A phenylalanine sat at the heart of the site, on a helix of the target, a bacterial DUF86 domain-containing protein. Facing it was a three-helix minibinder of 64 residues. Nothing was assayed: the structures and all effects on binding were predicted by a model.

Target: MMPVDKERLILLIGKIDESLNILKKIMEDGESLLKDPVRMGSVKYYLIVAIEACIDICNHIVAKEHLGTPDSYSGCFDILQKFSIIDEHLAAKMTSMAKFRNLLVHLYWKVDDYRVYEILQKNLQDFKEFIKQVSSKYLINDH

Starting binder: QKKKELLEEAKRKYERYMAREVKRNEGINNPWFEVFARDLGLYLPELMEDGSEEEYEAFIDLLQ

Computed backbone of the complex, before any changes:
């Protein structure tokens, strides 16, 4: 049994942070973003990258700690919650985030750009909260 | 007919999925779920009217 790879966690967290920084810069345009299909395409791309990095972190932890087998692409977050690695409210949000990513990938032309914009304004903090809870478990030493 | 039965099964799976997720998200501000549920719900009537087998499989995959 190999322990959780802290350097891989740090790398994946870096991908989330880089994507969030780019999303925040694009958001400086405000609602004019909705009239710019190039920038909206970039928003969707960086959301997918950030969400996939969260799923990769989740699968890495579940695999390295032998916590079980997810029943779906988003099921790993329920396993993290079961073992108290993340809390119940965050697990619900991360599960929905993973399903939203599948919608973007399979049915992107059905996604309402205004709703994507609302997510950018209100819920990018969910990524920060996920990083915080995972980091507190695996990356932060209590001396 | 068989296509109608598959599409009614998709509707039942969607309804069970939504009932579970609405309960799970009770009291939680979760725009990820709201966007997913709204857009998926708009897709279901189109699937019921004109859906192909490929569209049925894509829809079922989204409910995983």
């Amino acid at each position: 049994m190999m322990p959780v790879d802290k350097e891989r966690l740090i790398l994946l967290i870096g991908k989330i942070d880089e994507s969030l920084n780019i999303l925040k810069k694009i958001m400086e345009d405000g609602e004019s973003l909705l009239k710019d299909p190039v920038r909206m395409g970039s928003v969707k791309y960086y959301l997918i990258v950030a969400i996939e990095a969260c799923i990769d972190i989740c699968n890495h932890i579940v695999a390295k700690e032998h916590l079980g087998t997810p029943d779906s692409y988003s099921g790993c977050f329920d396993i993290l919650q079961k073992f108290s690695i993340i809390d119940e409210h965050l697990a619900a949000k991360m599960t929905s985030m993973a399903k939203f990513r599948n919608l973007l990938v399979h049915l992107y032309w059905k996604v309402d750009d205004y709703r994507v914009y609302e997510i950018l304004q209100k819920n990018l903090q969910d990524f920060k909260e996920f990083i915080k809870q995972v980091s507190s478990k695996y990356l932060i030493n209590d001396h | 007919q068989k296509k109608k039965e598959l599409l009614e099964e998709a509707k039942r799976k969607y309804e069970r999925y939504m009932a579970r997720e609405v309960k799970r998200n009770e009291g939680i501000n979760n725009p990820w779920f709201e966007v997913f549920a709204r857009d998926l719900g708009l897709y279901l009537p189109e699937l019921m009217e004109d859906g192909s087998e490929e569209e049925y499989e894509a829809f079922i995959d989204l409910l995983q």

That phenylalanine, Phe100, met Trp32 and Val35 of the binder's second helix, while Phe36 lay against the target's Lys99 and Leu103. The first helix reached the target's Asp78, and the binder's tail lay beside Asn102. Throughout, residues numbered up to 64 are the binder's and higher ones the target's.

The first mutant carried L63F, near the end of the third helix, where the leucine only grazed Lys99. Predicted affinity improved greatly, and this became the working design. The backbone of Phe63 hydrogen-bonded to Lys99, that of Leu62 to Asn102, and Asp61 settled against His106. Since the new bonds came from the main chain, the ring probably helped by seating the end of the helix.

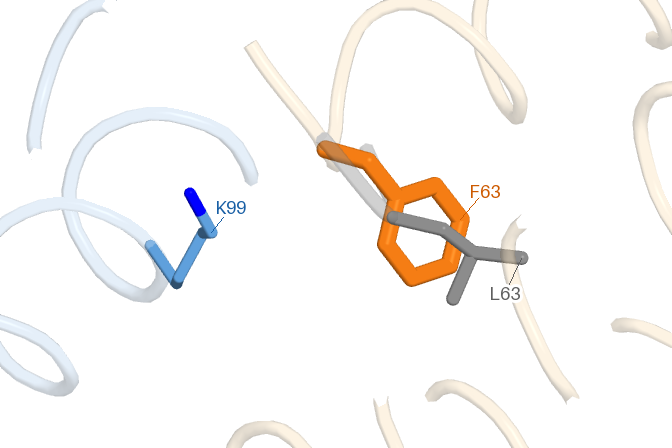
L63F beside the target's Lys99, with the old side chain gray, the new one orange and target residues blue. Throughout, dashed lines are the polar contacts of just the one model drawn; the text counts only contacts that most of the models share.

Next came R24E, F33Y and Q64N together. Arg24 formed a salt bridge with Asp78 and rested on Ala92, Phe33 brushed Ser96, and the backbone of Gln64 bonded to Tyr73 and Lys99. Predicted binding dropped sharply. No reliable pose emerged, so the damage could not be traced to particular contacts.

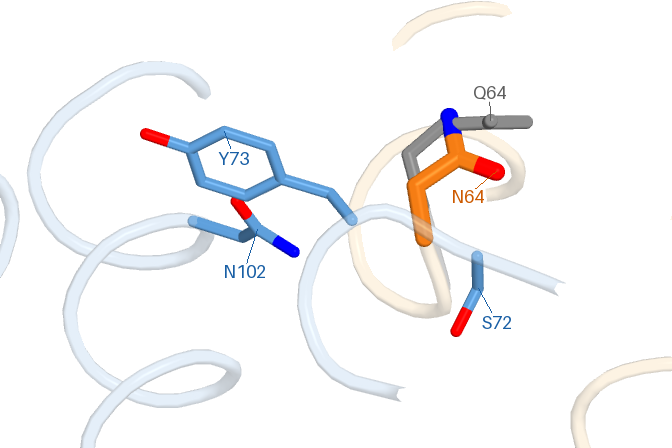
Q64N with the target's Ser72, Tyr73 and Asn102.

R24E was then made alone, replacing the arginine that paired with Asp78. Bearing this edit, the binder was predicted to bind far less strongly. Glu24 hardly reached Ala92 and the salt bridge was gone, which a new contact between Ile28 and Lys93 did not offset. The acidic Asp78 apparently needed a positive partner, and this edit alone could have explained the preceding loss.

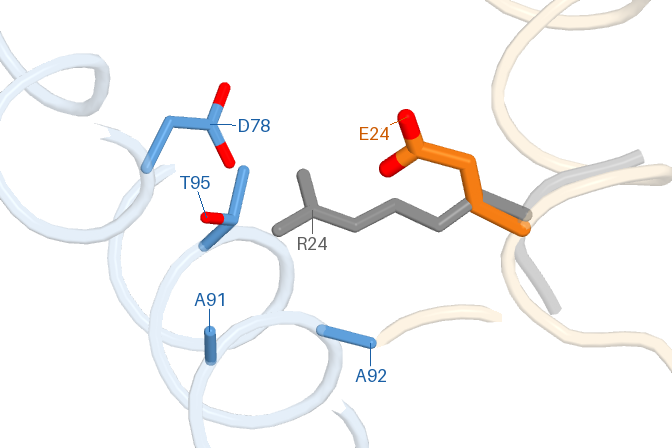
R24E with the target's Asp78, Ala91, Ala92 and Thr95.

R38E reversed another charge, this time on the second helix, where Arg38 lay against the likewise positive Arg115. The computed effect was about neutral, and the edit was not kept. Glu38 did form a salt bridge with Arg115. Perhaps water screened this pair enough that its charges mattered little.

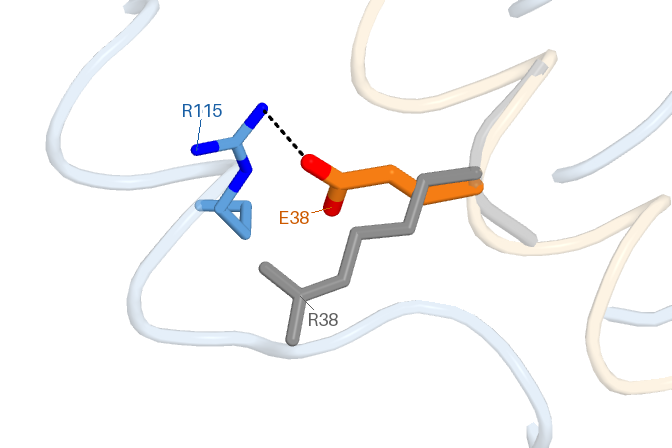
R38E with the target's Arg115.

F63Q put a polar side chain in place of the phenylalanine whose backbone bonded to Lys99. Modelled affinity was greatly reduced. Gln63 scarcely met Lys99, the bond from Leu62 to Asn102 disappeared, and Asp61 and Asp39 came away from His106 and Leu103. With neither leucine nor glutamine supporting these contacts, the aromatic ring looked important for positioning the region.

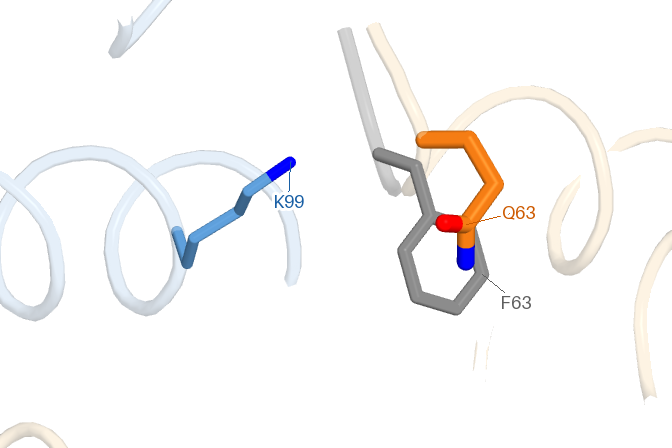
F63Q with the target's Lys99.

The following mutant combined P31Q and F36W. Pro31 rested on Asn123, and Phe36 on Lys99 and Leu103. Computed binding fell steeply. Yet both new residues kept those partners, and Trp36 added a hydrogen bond to the backbone of Lys99. The contacts gave no explanation, although losing a rigid proline at the helix start or fitting in a larger ring might have been costly.

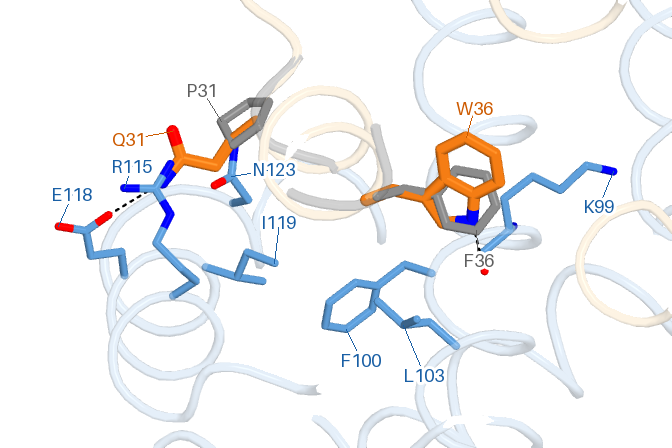
F36W and P31Q with target residues including Lys99, Phe100, Leu103 and Asn123.

Y17F, F36M and D39Q were tried together. Tyr17 lay on Lys99, Phe36 on Lys99 and Leu103, and Asp39 on Leu103. With these edits the binder was expected to bind less strongly. All that packing survived, Gln39 bonded to the backbone of Lys110, and Arg24 bonded to Thr95. Flexible methionine may have fitted less snugly than the flat ring, but no edit could be singled out.

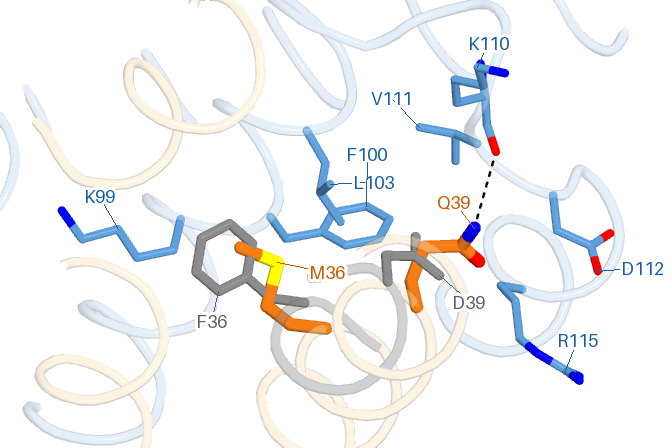
F36M and D39Q with target residues including Lys99, Leu103 and Lys110.

L62M changed a leucine that nestled against Asn102, Leu103 and Leu107 and bonded through its backbone to Asn102. The predicted effect, judged against the working design, was a reduction. Met62 kept all of this and also reached His106, so no lost contact accounted for it. A compact, branched side chain may simply have cost less to hold in place.

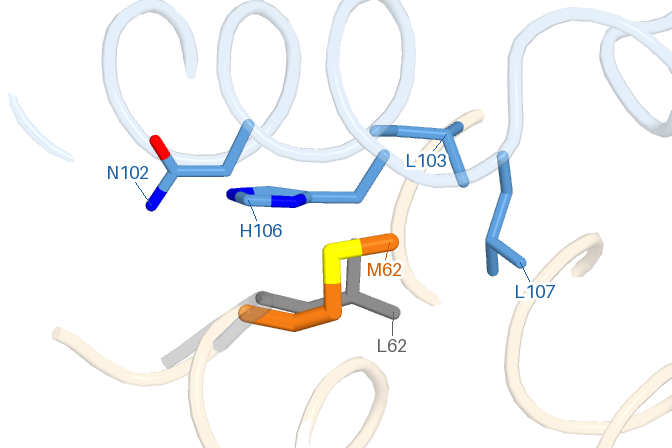
L62M with the target's Asn102, Leu103, His106 and Leu107.

R38I and D39T removed neighbouring charges, the arginine against Arg115 and the aspartate against Leu103. Predicted affinity improved, and both edits entered the working design. Ile38 leaned on Arg115 without repulsion, while Thr39 touched Leu103 and Lys110. Threonine plausibly suited the greasy leucine better than a carboxylate had. Relieving the repulsion with R38E had done little, which hinted at position 39, though neither of these edits was tested alone.

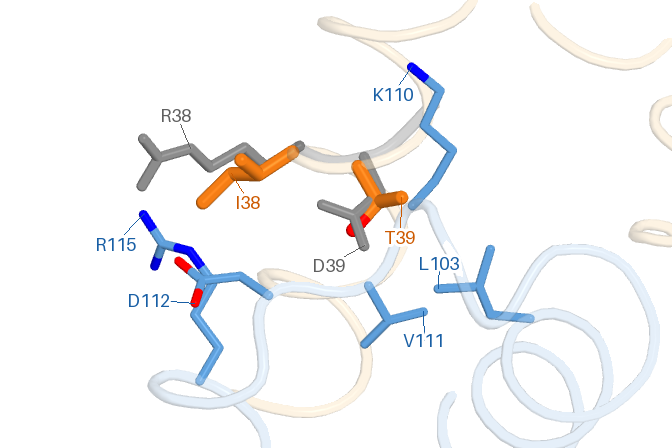
D39T and R38I with target residues including Leu103, Lys110 and Arg115.

I28M and Q64N altered the first loop and the tail. Ile28 touched His89, and the backbone of Gln64 now bonded to Ser74, Lys99 and Asn102. Modelled binding stayed about level, so neither was adopted. Met28 spread onto Ala92 and Lys93, and the backbone of Asn29 bonded to Lys93. However, Asn64 kept only the bond to Asn102, Arg20 lost a salt bridge with Asp78, and Asn30 lost its bond to the Ala92 backbone. Gains and losses may have cancelled.

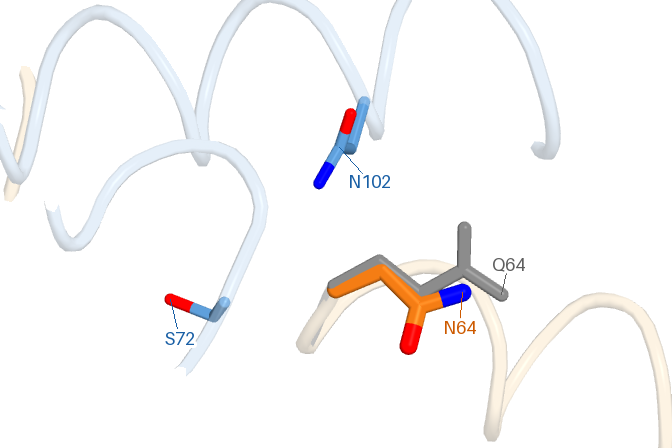
Q64N with the target's Ser72 and Asn102.

E21D shortened a first-helix glutamate that only skimmed Ser96. Bearing the aspartate, the binder was predicted to hold the target less strongly. Asp21 made glancing contact with Thr95 and Lys99, while the bonds from Asn30 to Ala92 and from Gln64 to Lys99 were lost. Aspartate is a poorer helix former, and a small shift of the helix might explain such distant effects.

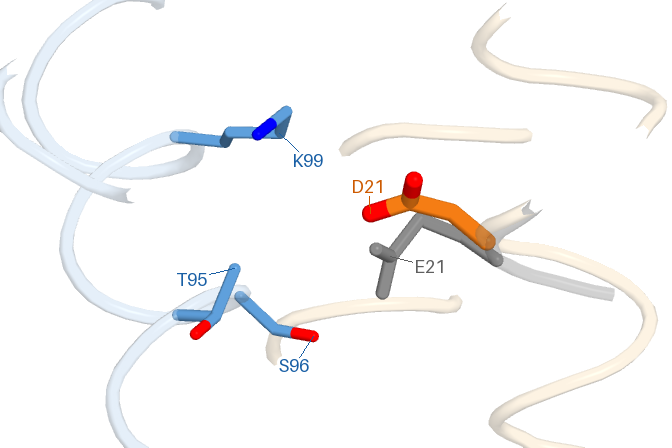
E21D with the target's Thr95, Ser96 and Lys99.

R24P and Q64T replaced the arginine paired with Asp78 and the glutamine whose backbone bonded to Ser74, Lys99 and Asn102. Their computed effect was a large reduction, and the complex had no dependable pose. Proline could not supply the salt bridge and probably disrupted the first helix too, though the threonine's share remained unknown.

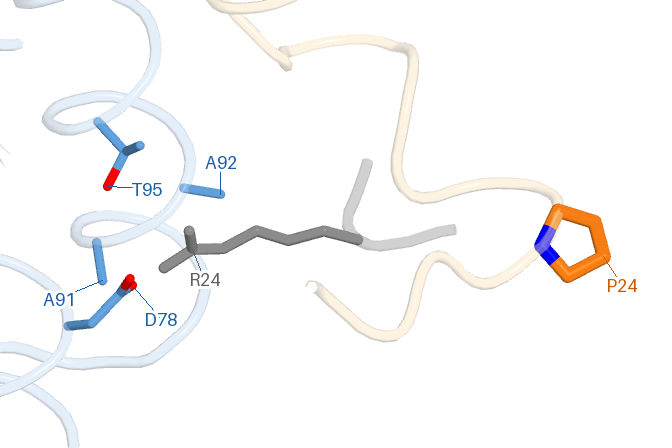
R24P laid onto the earlier design's pose, with the target's Asp78, Ala91, Ala92 and Thr95.

Another mutant combined I38E, Y43R and A58I. Ile38 lay on Arg115, Tyr43 on Leu107 and Lys110, and Ala58 had no consistent target contact. Predicted affinity improved, and this became the working design. Glu38 and Glu34 both formed salt bridges with Arg115, although Arg20 lost its bridge to Asp78. Arg43 kept the tyrosine's partners despite sharing the charge of Lys110, and Ile58 just brushed His106. The acidic pair may have helped, but Glu38 had been neutral in its earlier setting, so the credit stayed with the combination.

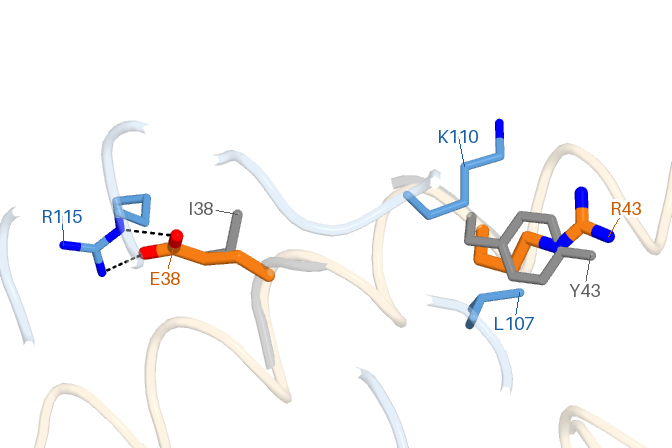
Y43R and I38E with the target's Leu107, Lys110 and Arg115.

I28M, L40M and L62I were all hydrophobic exchanges. Ile28 touched His89, Leu40 touched Leu103, and Leu62 now lay against Asn102, Leu103 and His106. Computed binding held roughly steady, and the working design stood. Met28 again reached Ala92 and Lys93 while Asn30 lost its bond to Ala92. Met40 stayed on Leu103, and Ile62 added Leu107. Similar chemistry seemed tolerated here, but the extra contacts brought no net gain.

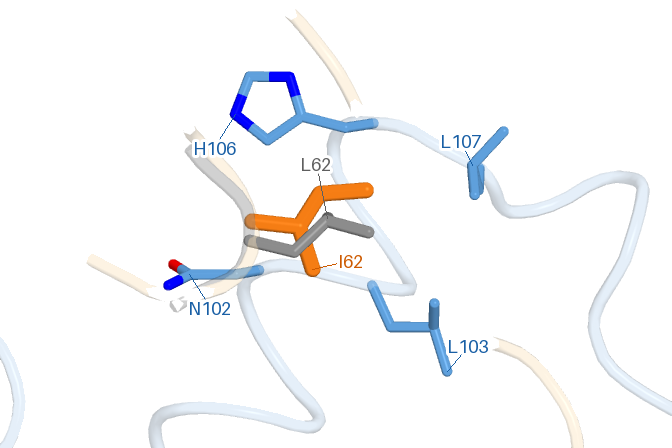
L62I with the target's Asn102, Leu103, His106 and Leu107.

F36W was next paired with L62E, changing the ring on Lys99 and Leu103 and the leucine on Asn102, Leu103 and His106. So edited, the binder was expected to bind much less strongly. Trp36 kept its partners, but Glu62 left Leu103 and His106 for Lys99, hydrogen-bonding to Asn102. Phe63 lost its bond to Lys99, Arg43 left Leu107, and Glu55 replaced Glu46 as the salt-bridge partner of Lys110. A carboxylate probably suited this largely nonpolar patch poorly, though the tryptophan was also suspect.

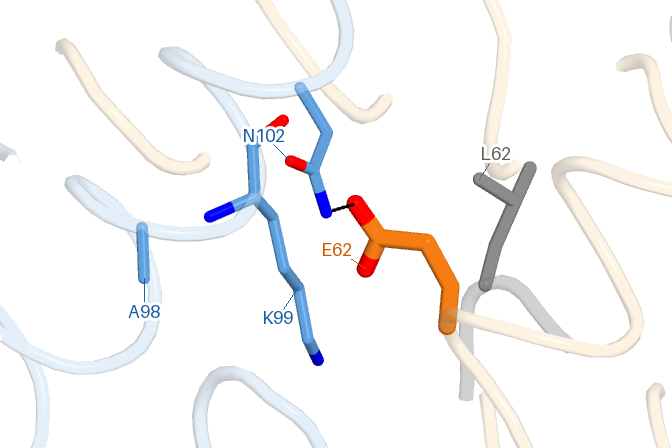
L62E with the target's Ala98, Lys99 and Asn102, the old binder laid onto the new pose.

R24M, P31T and W32Y came together. Arg24 paired with Asp78 and Pro31 met Asn123, while Trp32 lay among Ser96, Met97, Phe100, Ile119, Asn123 and Phe127 and hydrogen-bonded to Asp126. The modelled effect was a large reduction. Met24 lost the salt bridge, and Thr31 touched Ile119 and bonded to Asn123. Tyr32 also bonded to Asn123, at its backbone, but reached neither Phe127 nor Asp126. It probably filled the pocket less well, although losing Arg24 might have been enough.

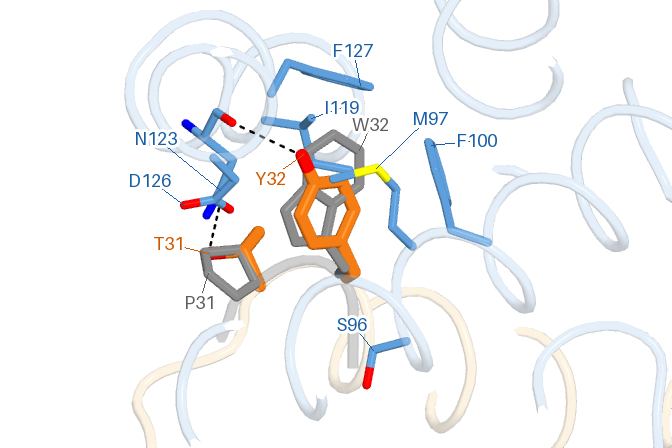
W32Y and P31T with target residues including Phe100, Ile119, Asn123, Asp126 and Phe127.

N30H, L62I and Q64L were also combined. Asn30 touched Lys93 and bonded to Ser96 and the Ala92 backbone, Leu62 lay on Asn102, Leu103 and His106, and the backbone of Gln64 bonded to Lys99 and Asn102. Predicted affinity was greatly reduced. His30 kept only the Lys93 contact, Ile62 left Leu103, and Leu64 lost its bonds. Since L62I had been tolerated in another combination, the missing hydrogen bonds in the loop and tail were the likelier cause.

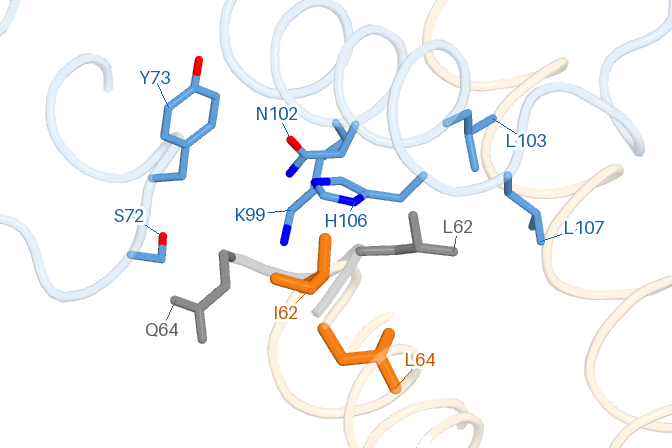
L62I and Q64L with target residues including Lys99, Asn102, Leu103 and His106.

The best design overall was therefore the mutant that introduced I38E, Y43R and A58I. It differed from the start by R38E, D39T, Y43R, A58I and L63F, had a confidently modelled interface, and was predicted to bind far better.

Final binder: QKKKELLEEAKRKYERYMAREVKRNEGINNPWFEVFAETLGLRLPELMEDGSEEEYEIFIDLFQ

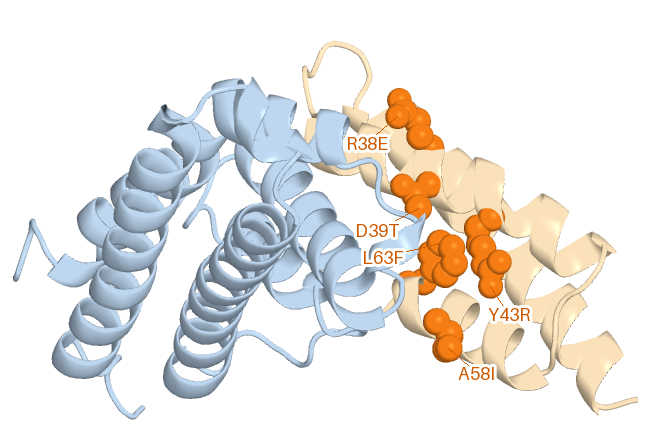
The final complex, target pale blue and binder pale orange, with side chains that differ from the start as orange spheres.

For this target, the predictions favored arginine at 24 opposite Asp78 and phenylalanine at 63 to seat the backbone by Lys99 and Asn102, the clearest lessons from single edits. They also favored a branched hydrophobic residue at 62 against Leu103, and the helix-friendly glutamate at 21. On evidence from combined edits, they favored tryptophan at 32 in the Phe100 pocket, proline at 31, phenylalanine at 36, a small neutral residue at 39, and polar residues at 30 and 64 that preserved the local hydrogen bonds. Glutamates at 34 and 38 complemented Arg115, though a salt bridge there was not enough by itself. The changes to avoid were removing the positive charge at 24, putting glutamine at 63 or methionine at 62, and probably placing an acid at 62 or a larger ring at 36. Added contacts alone were a poor guide to predicted affinity.